# A helical minibinder against a bacterial response regulator

A tyrosine juts from a helix of the target, a response regulator from a bacterial two-component system. Beside it lies a mostly nonpolar patch, bordered by polar side chains and by a loop carrying a proline and a phenylalanine. A 67-residue minibinder meets this site with two helices and the loop between them.

Target sequence: MTKKVLIVDDEQNIVTALEYLLGQSGYQVEVAQNGEEALAVVDSFAPDLVLLDVMMPRVNGYEVCRRLRERPEWRHVKIVMLSAKGREVEVSKGISLGADLYVVKPFSNTELVAQIDALLAGA

Starting binder: SFLSRLKSSDPAAISFIQFMIEYRYQLSPEDMVKITDAFLERNDFSDEEREDIKEVVQDIIEEVESQ

A model of the two together, with the target as the first chain:
Amino acid sequence: MTKKVLIVDDEQNIVTALEYLLGQSGYQVEVAQNGEEALAVVDSFAPDLVLLDVMMPRVNGYEVCRRLRERPEWRHVKIVMLSAKGREVEVSKGISLGADLYVVKPFSNTELVAQIDALLAGA
Amino acid sequence: SFLSRLKSSDPAAISFIQFMIEYRYQLSPEDMVKITDAFLERNDFSDEEREDIKEVVQDIIEEVESQ
């Protein structure tokens, strides 16, 4: 059964890299370039996992995470946050809002894919 | 530096090379090549600019492999 991953990031080079890496792993991938688009795409794409950039203008990754966790139909969706900011405060905030993982940029591609595989395999 | 080897002044090319430099120890050479191909397919560069970008990426790969 093909798992679906939504990438939410406004950095095109990151999106290009993640699309390639996750496509190589056999995932169905969609992209949203901001938080507003992400919230609309979630309804139509119904992702199993969201890779969610924290630092976005207007609707940031923390707000997207909060809104997904408030909706009963999306509480099961795995949320992996990506951020250049990895201080304990930023990580703790993401986890407290319901993220399953918080990953600091630049990330190891092999480790990120392995973590996504583990989350989607039944964690 | 690798940026100084890039002949293009296009902001997208500069940004991409900066990304490849930042991630050079996080990406395999094969991934770097494939991601570069994907980047070039999504952007409208001349043949000369495409070759320029590929050459700089190859220089980054060679530097990493020499470690």
């Amino acid at each position: 059964m093909t798992k679906k991953v939504l990438i939410v990031d406004d950095e095109q080079n990151i999106v290009t890299a993640l699309e390639y890496l996750l496509g190589q792993s056999g995932y169905q991938v969609e992209v949203a370039q901001n938080g507003e688009e992400a919230l609309a795409v979630v309804d139509s794409f119904a992702p199993d996992l969201v890779l969610l950039d924290v630092m976005m203008p207007r609707v940031n990754g923390y707000e997207v995470c909060r809104r997904l966790r408030e909706r009963p139909e999306w509480r099961h969706v795995k949320i992996v946050m990506l951020s250049a900011k990895g201080r304990e405060v930023e990580v703790s905030k993401g986890i407290s809002l319901g993220a399953d993982l918080y990953v600091v940029k630049p990330f190891s591609n092999t480790e990120l894919v392995a973590q996504i595989d583990a989350l989607l395999a039944g964690a | 530096s690798f940026l100084s080897r890039l002949k293009s002044s296009d902001p997208a090319a500069i940004s991409f090379i900066q990304f490849m430099i930042e991630y050079r120890y996080q990406l395999s050479p094969e991934d770097m090549v494939k991601i570069t191909d994907a980047f070039l397919e999504r952007n409208d560069f001349s043949d000369e600019e495409r070759e320029d970008i590929k050459e700089v990426v190859q220089d980054i790969i060679e530097e990493v492999e020499s470690q």

At the outset, the binder's first helix sets Ser15 and Phe16 against target Asn13, Phe19 against target Asn13, Ile14 and Ala17, and Tyr23 and Gln26 against the target's loop. Its second helix surrounds the target's tyrosine, Tyr20, with Asp31, Lys34 and Ile35. All structures and outcomes here are computed rather than measured, with each effect judged by comparing predicted interfaces. Mutations always refer to the binder.

## The edges of the site and the first helix

Trial 1 introduces Q26R/R42K, and the pair ranks higher than the starting design. Arg26 keeps the glutamine's contacts with target Phe107 and Ser108, and also reaches Pro106, hydrogen bonding to its backbone. Lys42 retains the hydrogen bond to target Thr16 and the salt bridge to target Glu19, with less packing against the threonine. The added grip on the loop may help, but neither mutation is tested alone. Both are carried forward.

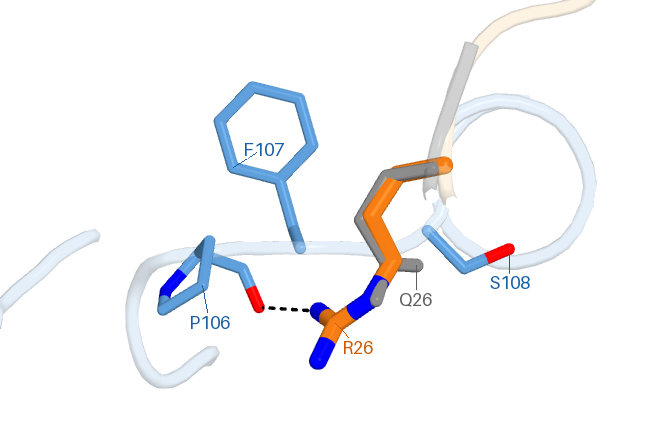
Q26R beside target Pro106, Phe107 and Ser108, with the old side chain in gray, the new one in orange and target residues in blue. In every panel, a dashed line is a polar contact in that particular model; the description keeps to bonds found in a majority of the models.

In trial 2, F19Y/F39Y comes out far behind in the prediction. Tyr19 covers the same three target residues as the phenylalanine, and position 39 still only grazes the target. Elsewhere, binder Tyr23 leaves target Ile14, and binder Asp31 loses a hydrogen bond to target Asn109. A hydroxyl may be costly to bury at position 19, although the two mutations cannot be separated.

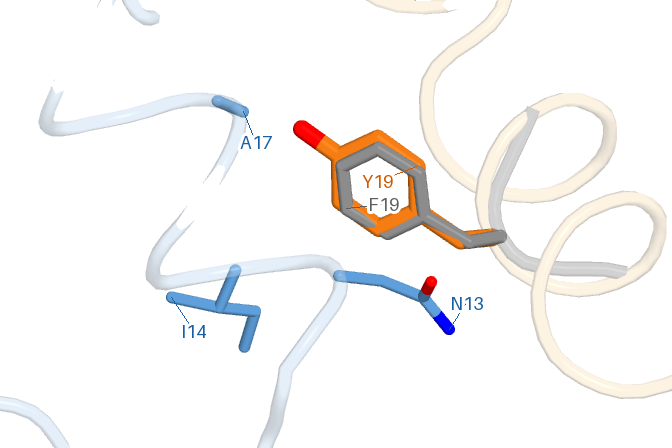
F19Y with target Asn13, Ile14 and Ala17.

Trial 3 tests F19Q alone, which is predicted to weaken binding greatly. The binder can no longer be placed reliably, so there are no new contacts to read. The likely reason is that a flexible, polar amide cannot replace the broad nonpolar face that the ring offers to target Ile14 and Ala17. Phe19 stays.

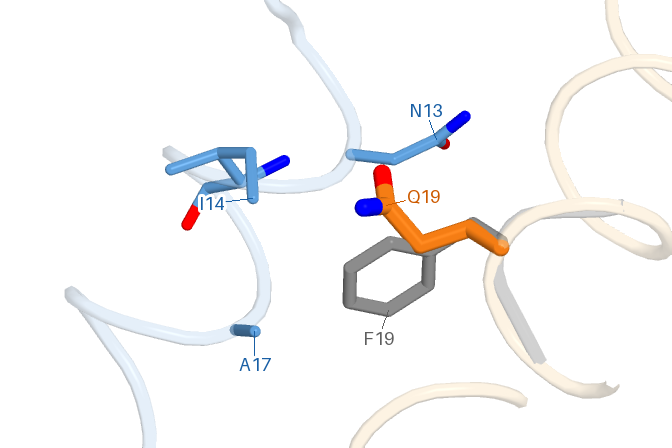
F19Q laid onto the earlier design's pose, with target Asn13, Ile14 and Ala17.

## Opposite the target's tyrosine

Trial 4, K34G, ranks far higher and becomes the best design so far. The lysine lay against target Tyr20, which glycine hardly reaches. Binder Asp31 also gives up its hydrogen bond to that tyrosine and gains contact with target Leu21. Glycine usually destabilizes a helix, so the gain suggests that removing the side chain relieves crowding and lets the second helix settle more comfortably. A contact, in other words, is not necessarily a favorable one.

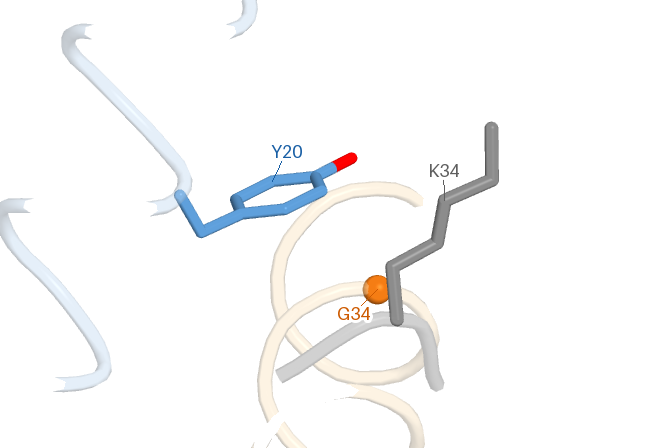
K34G opposite target Tyr20.

## Along the target's loop

Trial 5 combines S4G/L27W and leaves the ranking about level. Position 4 makes no lasting target contact with either residue. Where Leu27 touched only target Asn109, tryptophan adds Ala17 and Phe107 and a hydrogen bond to the Phe107 backbone. Losses elsewhere may cancel these gains: binder Phe16 leaves target Asn13, and binder Arg26 loses its contact with target Ser108 and a backbone hydrogen bond with Asn109. The pair is not kept.

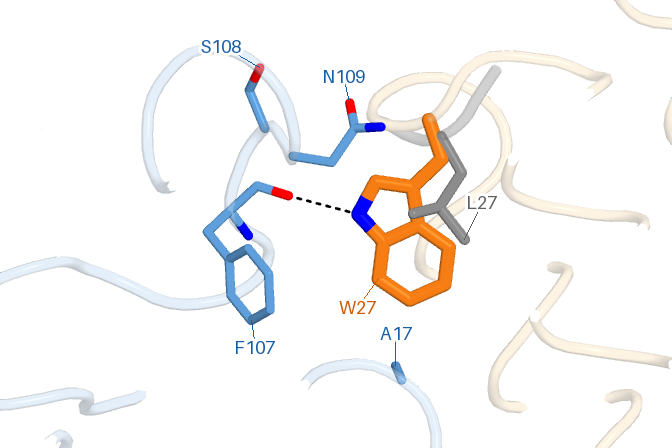
L27W among target Ala17, Phe107, Ser108 and Asn109.

F19A/R26P, in trial 6, is predicted to be severely damaging, and no dependable binding geometry emerges. Alanine removes the ring that covered target Ile14 and Ala17. Proline removes the arginine's reach along the target's loop and may distort the binder's first helix. Either could be responsible, though trial 3 shows that replacing Phe19 can be enough.

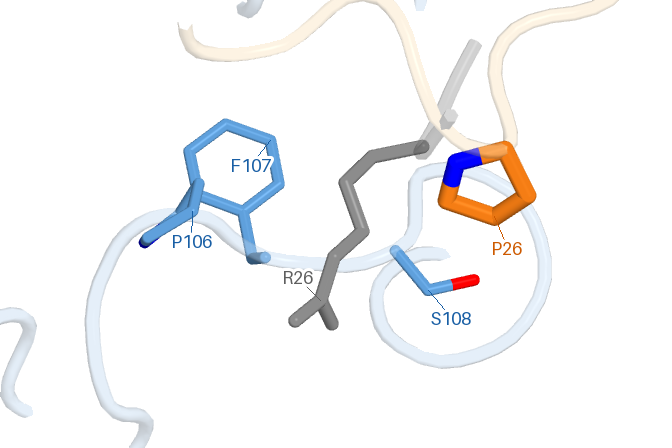
R26P laid onto the earlier design's pose, with target Pro106, Phe107 and Ser108.

Trial 7 brings A12K/R26H, which is predicted to be tolerated, without a gain that would carry it forward. Position 12 has no steady contact before or after. His26 lacks the arginine's hydrogen bond to target Pro106, yet still rests on Pro106, Phe107 and Ser108 and keeps the backbone bond with Asn109. The bond to Pro106 therefore appears dispensable.

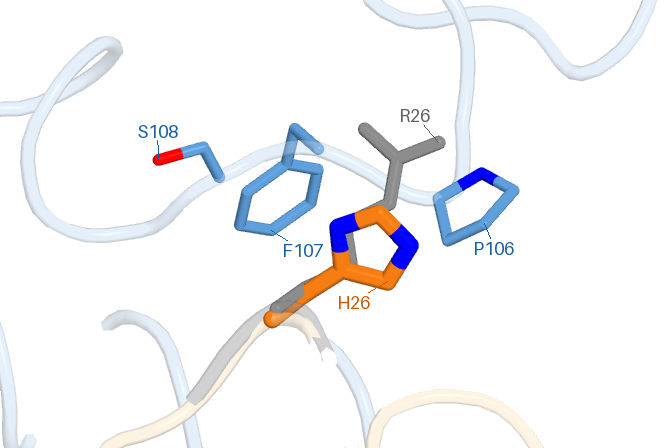
R26H with target Pro106, Phe107 and Ser108.

With R26H/I35W, trial 8 is expected to give a much weaker binder. Ile35 sits against target Ala17 and Tyr20, and tryptophan extends from these to Asn109, while His26 loses target Ser108. Binder Asp31 trades packing on target Tyr20 for Asn109, and binder Ala38 meets the tyrosine. On the first helix, Phe16 and Tyr23 lose target Asn13 and Ile14, respectively. Since histidine is tolerated in trial 7, the likelier culprit is the bulky indole, which may push the binder out of position.

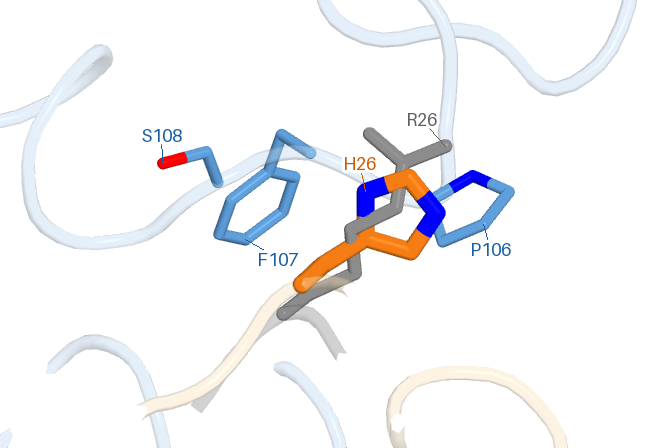
R26H as modelled in trial 8, beside target Pro106, Phe107 and Ser108.

## The rim and outlying positions

Trial 9, E22K/K42G, ranks far lower than the best design so far. Binder Glu22 rested on target Pro106, and Lys42 bonded to target Thr16 and Glu19. Neither replacement holds any steady contact. Losing a salt bridge and a hydrogen bond is a plausible cost, but the charge reversal at position 22 may contribute too.

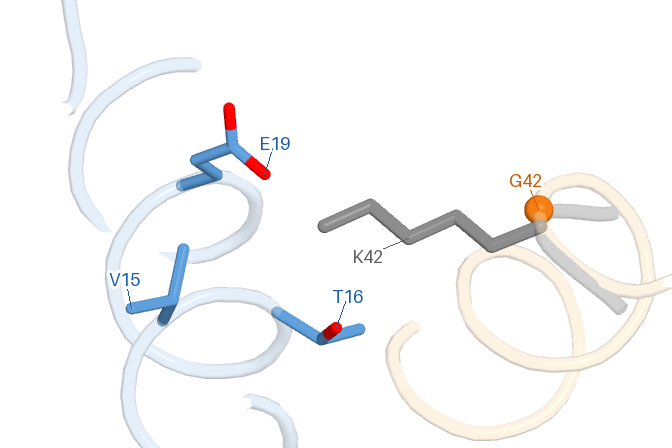
K42G near target Val15, Thr16 and Glu19.

In trial 10, F16Y/R26L comes out about even in the prediction and is set aside. Tyr16 only brushes target Asn13, against which the phenylalanine packed. Leu26, like histidine, preserves the loop packing and the backbone bond with target Asn109 while dropping the bond to Pro106. Binder Tyr23 loses target Phe107, and binder Asp31 its bond to Asn109, at no evident net cost. Position 26 seems to accept varied chemistry if it covers the loop.

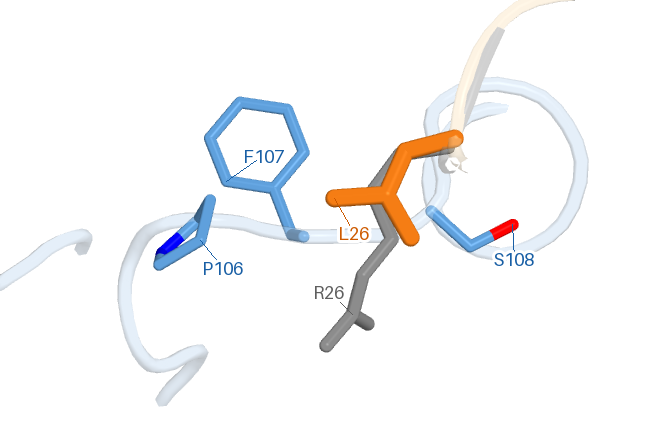
R26L with target Pro106, Phe107 and Ser108.

Trial 11 makes F2Y/L40F, with essentially no change in predicted binding. Neither position engages the target steadily before or after mutation, which fits the neutral result. Neither mutation is retained.

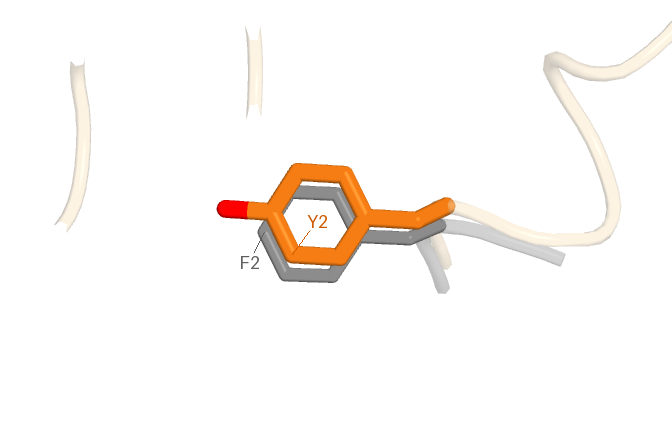
F2Y, with no target residue close enough to be drawn.

## Over the target's Asn13, Ile14 and Ala17

F16Y/F19N, in trial 12, ranks far lower, and the binder's placement becomes uncertain. Because F16Y is tolerated in trial 10, suspicion falls on binder Asn19. Like glutamine, it presumably offers too polar a surface to the patch that phenylalanine covered.

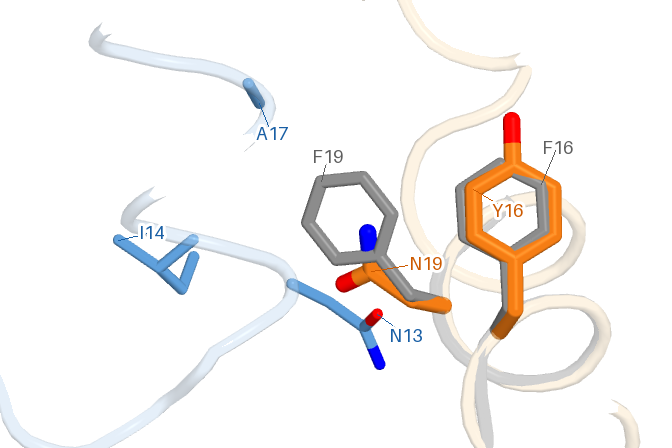
F16Y/F19N laid onto the earlier design's pose, with target Asn13, Ile14 and Ala17.

Trial 13 tries F19L/F39M, which is predicted to weaken binding sharply. Leu19 retains target Asn13 and Ile14 but loses Ala17, while Met39 skims target Asn13 and Thr16 much as phenylalanine did. Nonpolar character alone seems insufficient at position 19, where the ring's reach may matter, although a contribution from Met39 cannot be excluded.

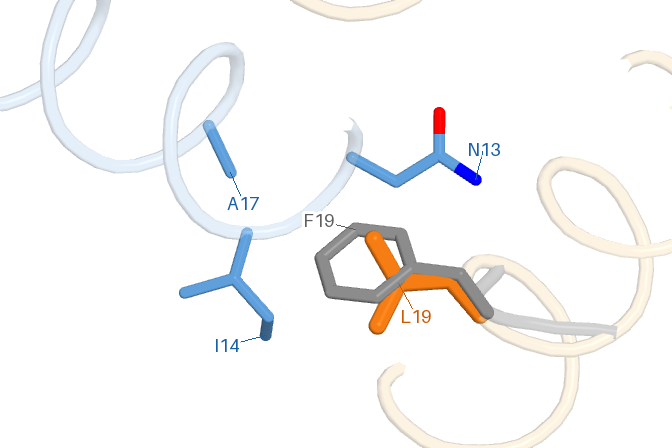
F19L with target Asn13, Ile14 and Ala17.

## The binder's loop and second helix

In trial 14, L27W/D31E comes out ahead in the prediction, and both mutations join the best design so far. Trp27 extends beyond leucine's contact with target Asn109 to Ala17, Leu21 and Phe107, and hydrogen bonds to the Phe107 backbone. Glu31 keeps the aspartate's contact with target Leu21 and its bond to Asn109, but now lies against Asn109 instead of Tyr20. Binder Ile35 and Lys42 gain packing on target Leu21 and Thr16, while binder Phe16, Tyr23 and Arg26 lose target Asn13, Ile14 and Ser108, respectively. Tryptophan brings no net gain in trial 5, so the longer glutamate may help it fit, or may be useful in itself.

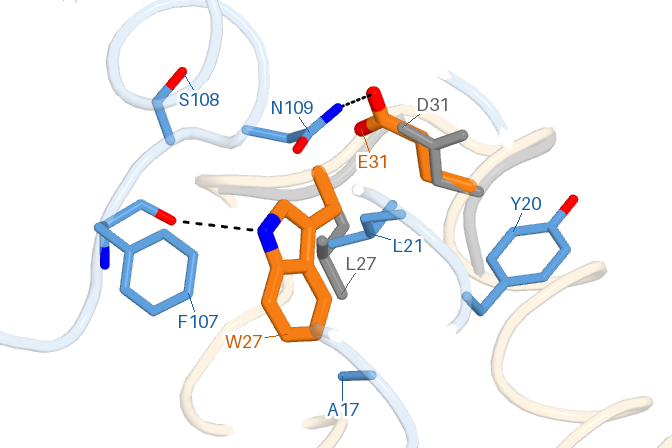
L27W/D31E among target Ala17, Tyr20, Leu21, Phe107, Ser108 and Asn109.

Trial 15, E31Y/G34I, is expected to yield a weaker binder. Tyr31 exchanges the hydrogen bond to target Asn109 for one to the backbone of target Ala17, and both new side chains press on Tyr20. Binder Tyr23 regains target Ile14, but Ser15 loses its hydrogen bonds to target Asn13 and Phe19 loses target Ala17. Bulk beside the target's tyrosine may dislodge the first helix, in keeping with trial 4, though neither mutation is isolated.

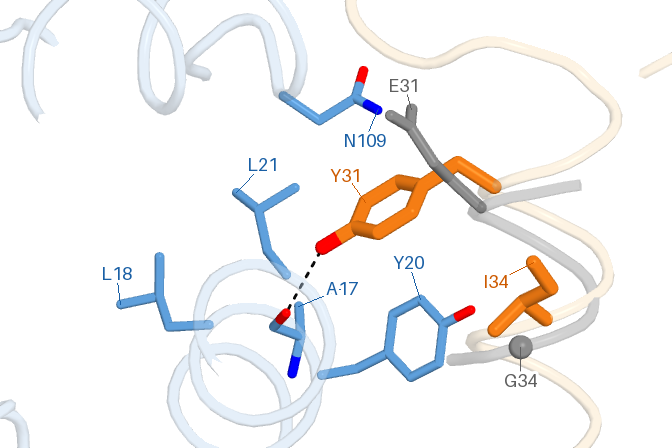
E31Y/G34I with target Ala17, Leu18, Tyr20, Leu21 and Asn109.

Trial 16 introduces E30S/F39V, which ranks about the same and is not adopted. Position 30 stays at the fringe of target Tyr20. Val39 makes fuller contact with target Thr16 than phenylalanine did, and binder Phe16 returns to target Asn13. In exchange, Ser15 loses its backbone hydrogen bond to Asn13 and Lys42 its bond to Thr16, so the effects may balance.

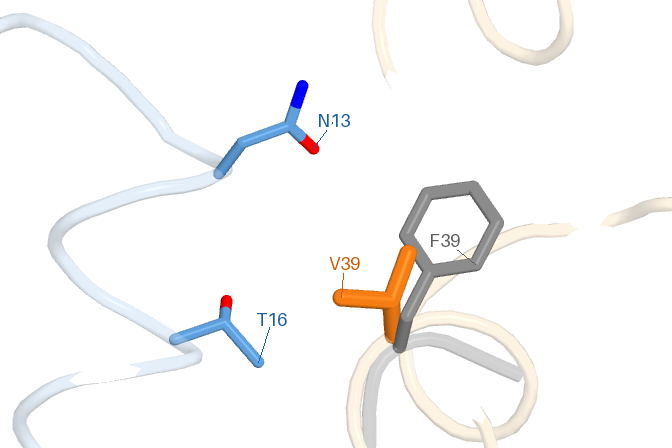
F39V beside target Asn13 and Thr16.

## The interface as a whole

The best design overall comes from trial 14 and carries Q26R/L27W/D31E/K34G/R42K. It ranks far higher than the start, and its interface is predicted with confidence.

Final binder: SFLSRLKSSDPAAISFIQFMIEYRYRWSPEEMVGITDAFLEKNDFSDEEREDIKEVVQDIIEEVESQ

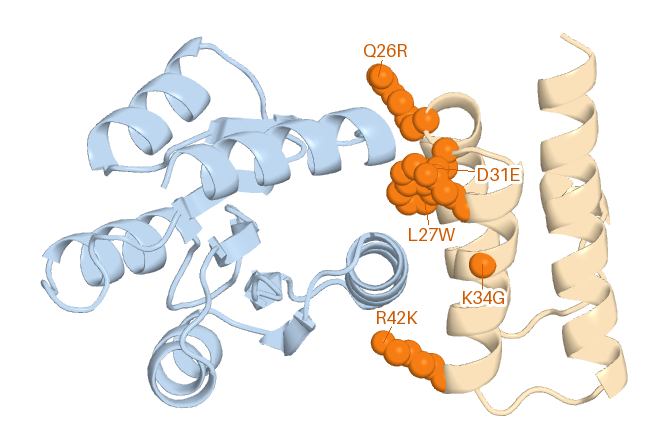
The final complex, with the target in pale blue, the binder in pale orange and side chains that differ from the start as orange spheres.

The predictions favor a binder with phenylalanine at position 19, spanning target Asn13, Ile14 and Ala17, while Ser15 hydrogen bonds to Asn13. Glu22, Tyr23 and position 26 cover the target's loop, with arginine, histidine and leucine all acceptable at 26. Tryptophan at 27 is favored together with glutamate at 31, linking target Leu21 to Phe107 and Asn109. Near target Tyr20, the preference is for glycine at 34 and the moderate bulk of isoleucine at 35. A positive side chain at 42 pairs with target Glu19 and bonds to Thr16.

Above all, the predictions argue against replacing Phe19. On the less certain evidence of paired mutations, they also discourage proline at 26, added bulk around target Tyr20, and giving up the rim contacts of Glu22 and Lys42.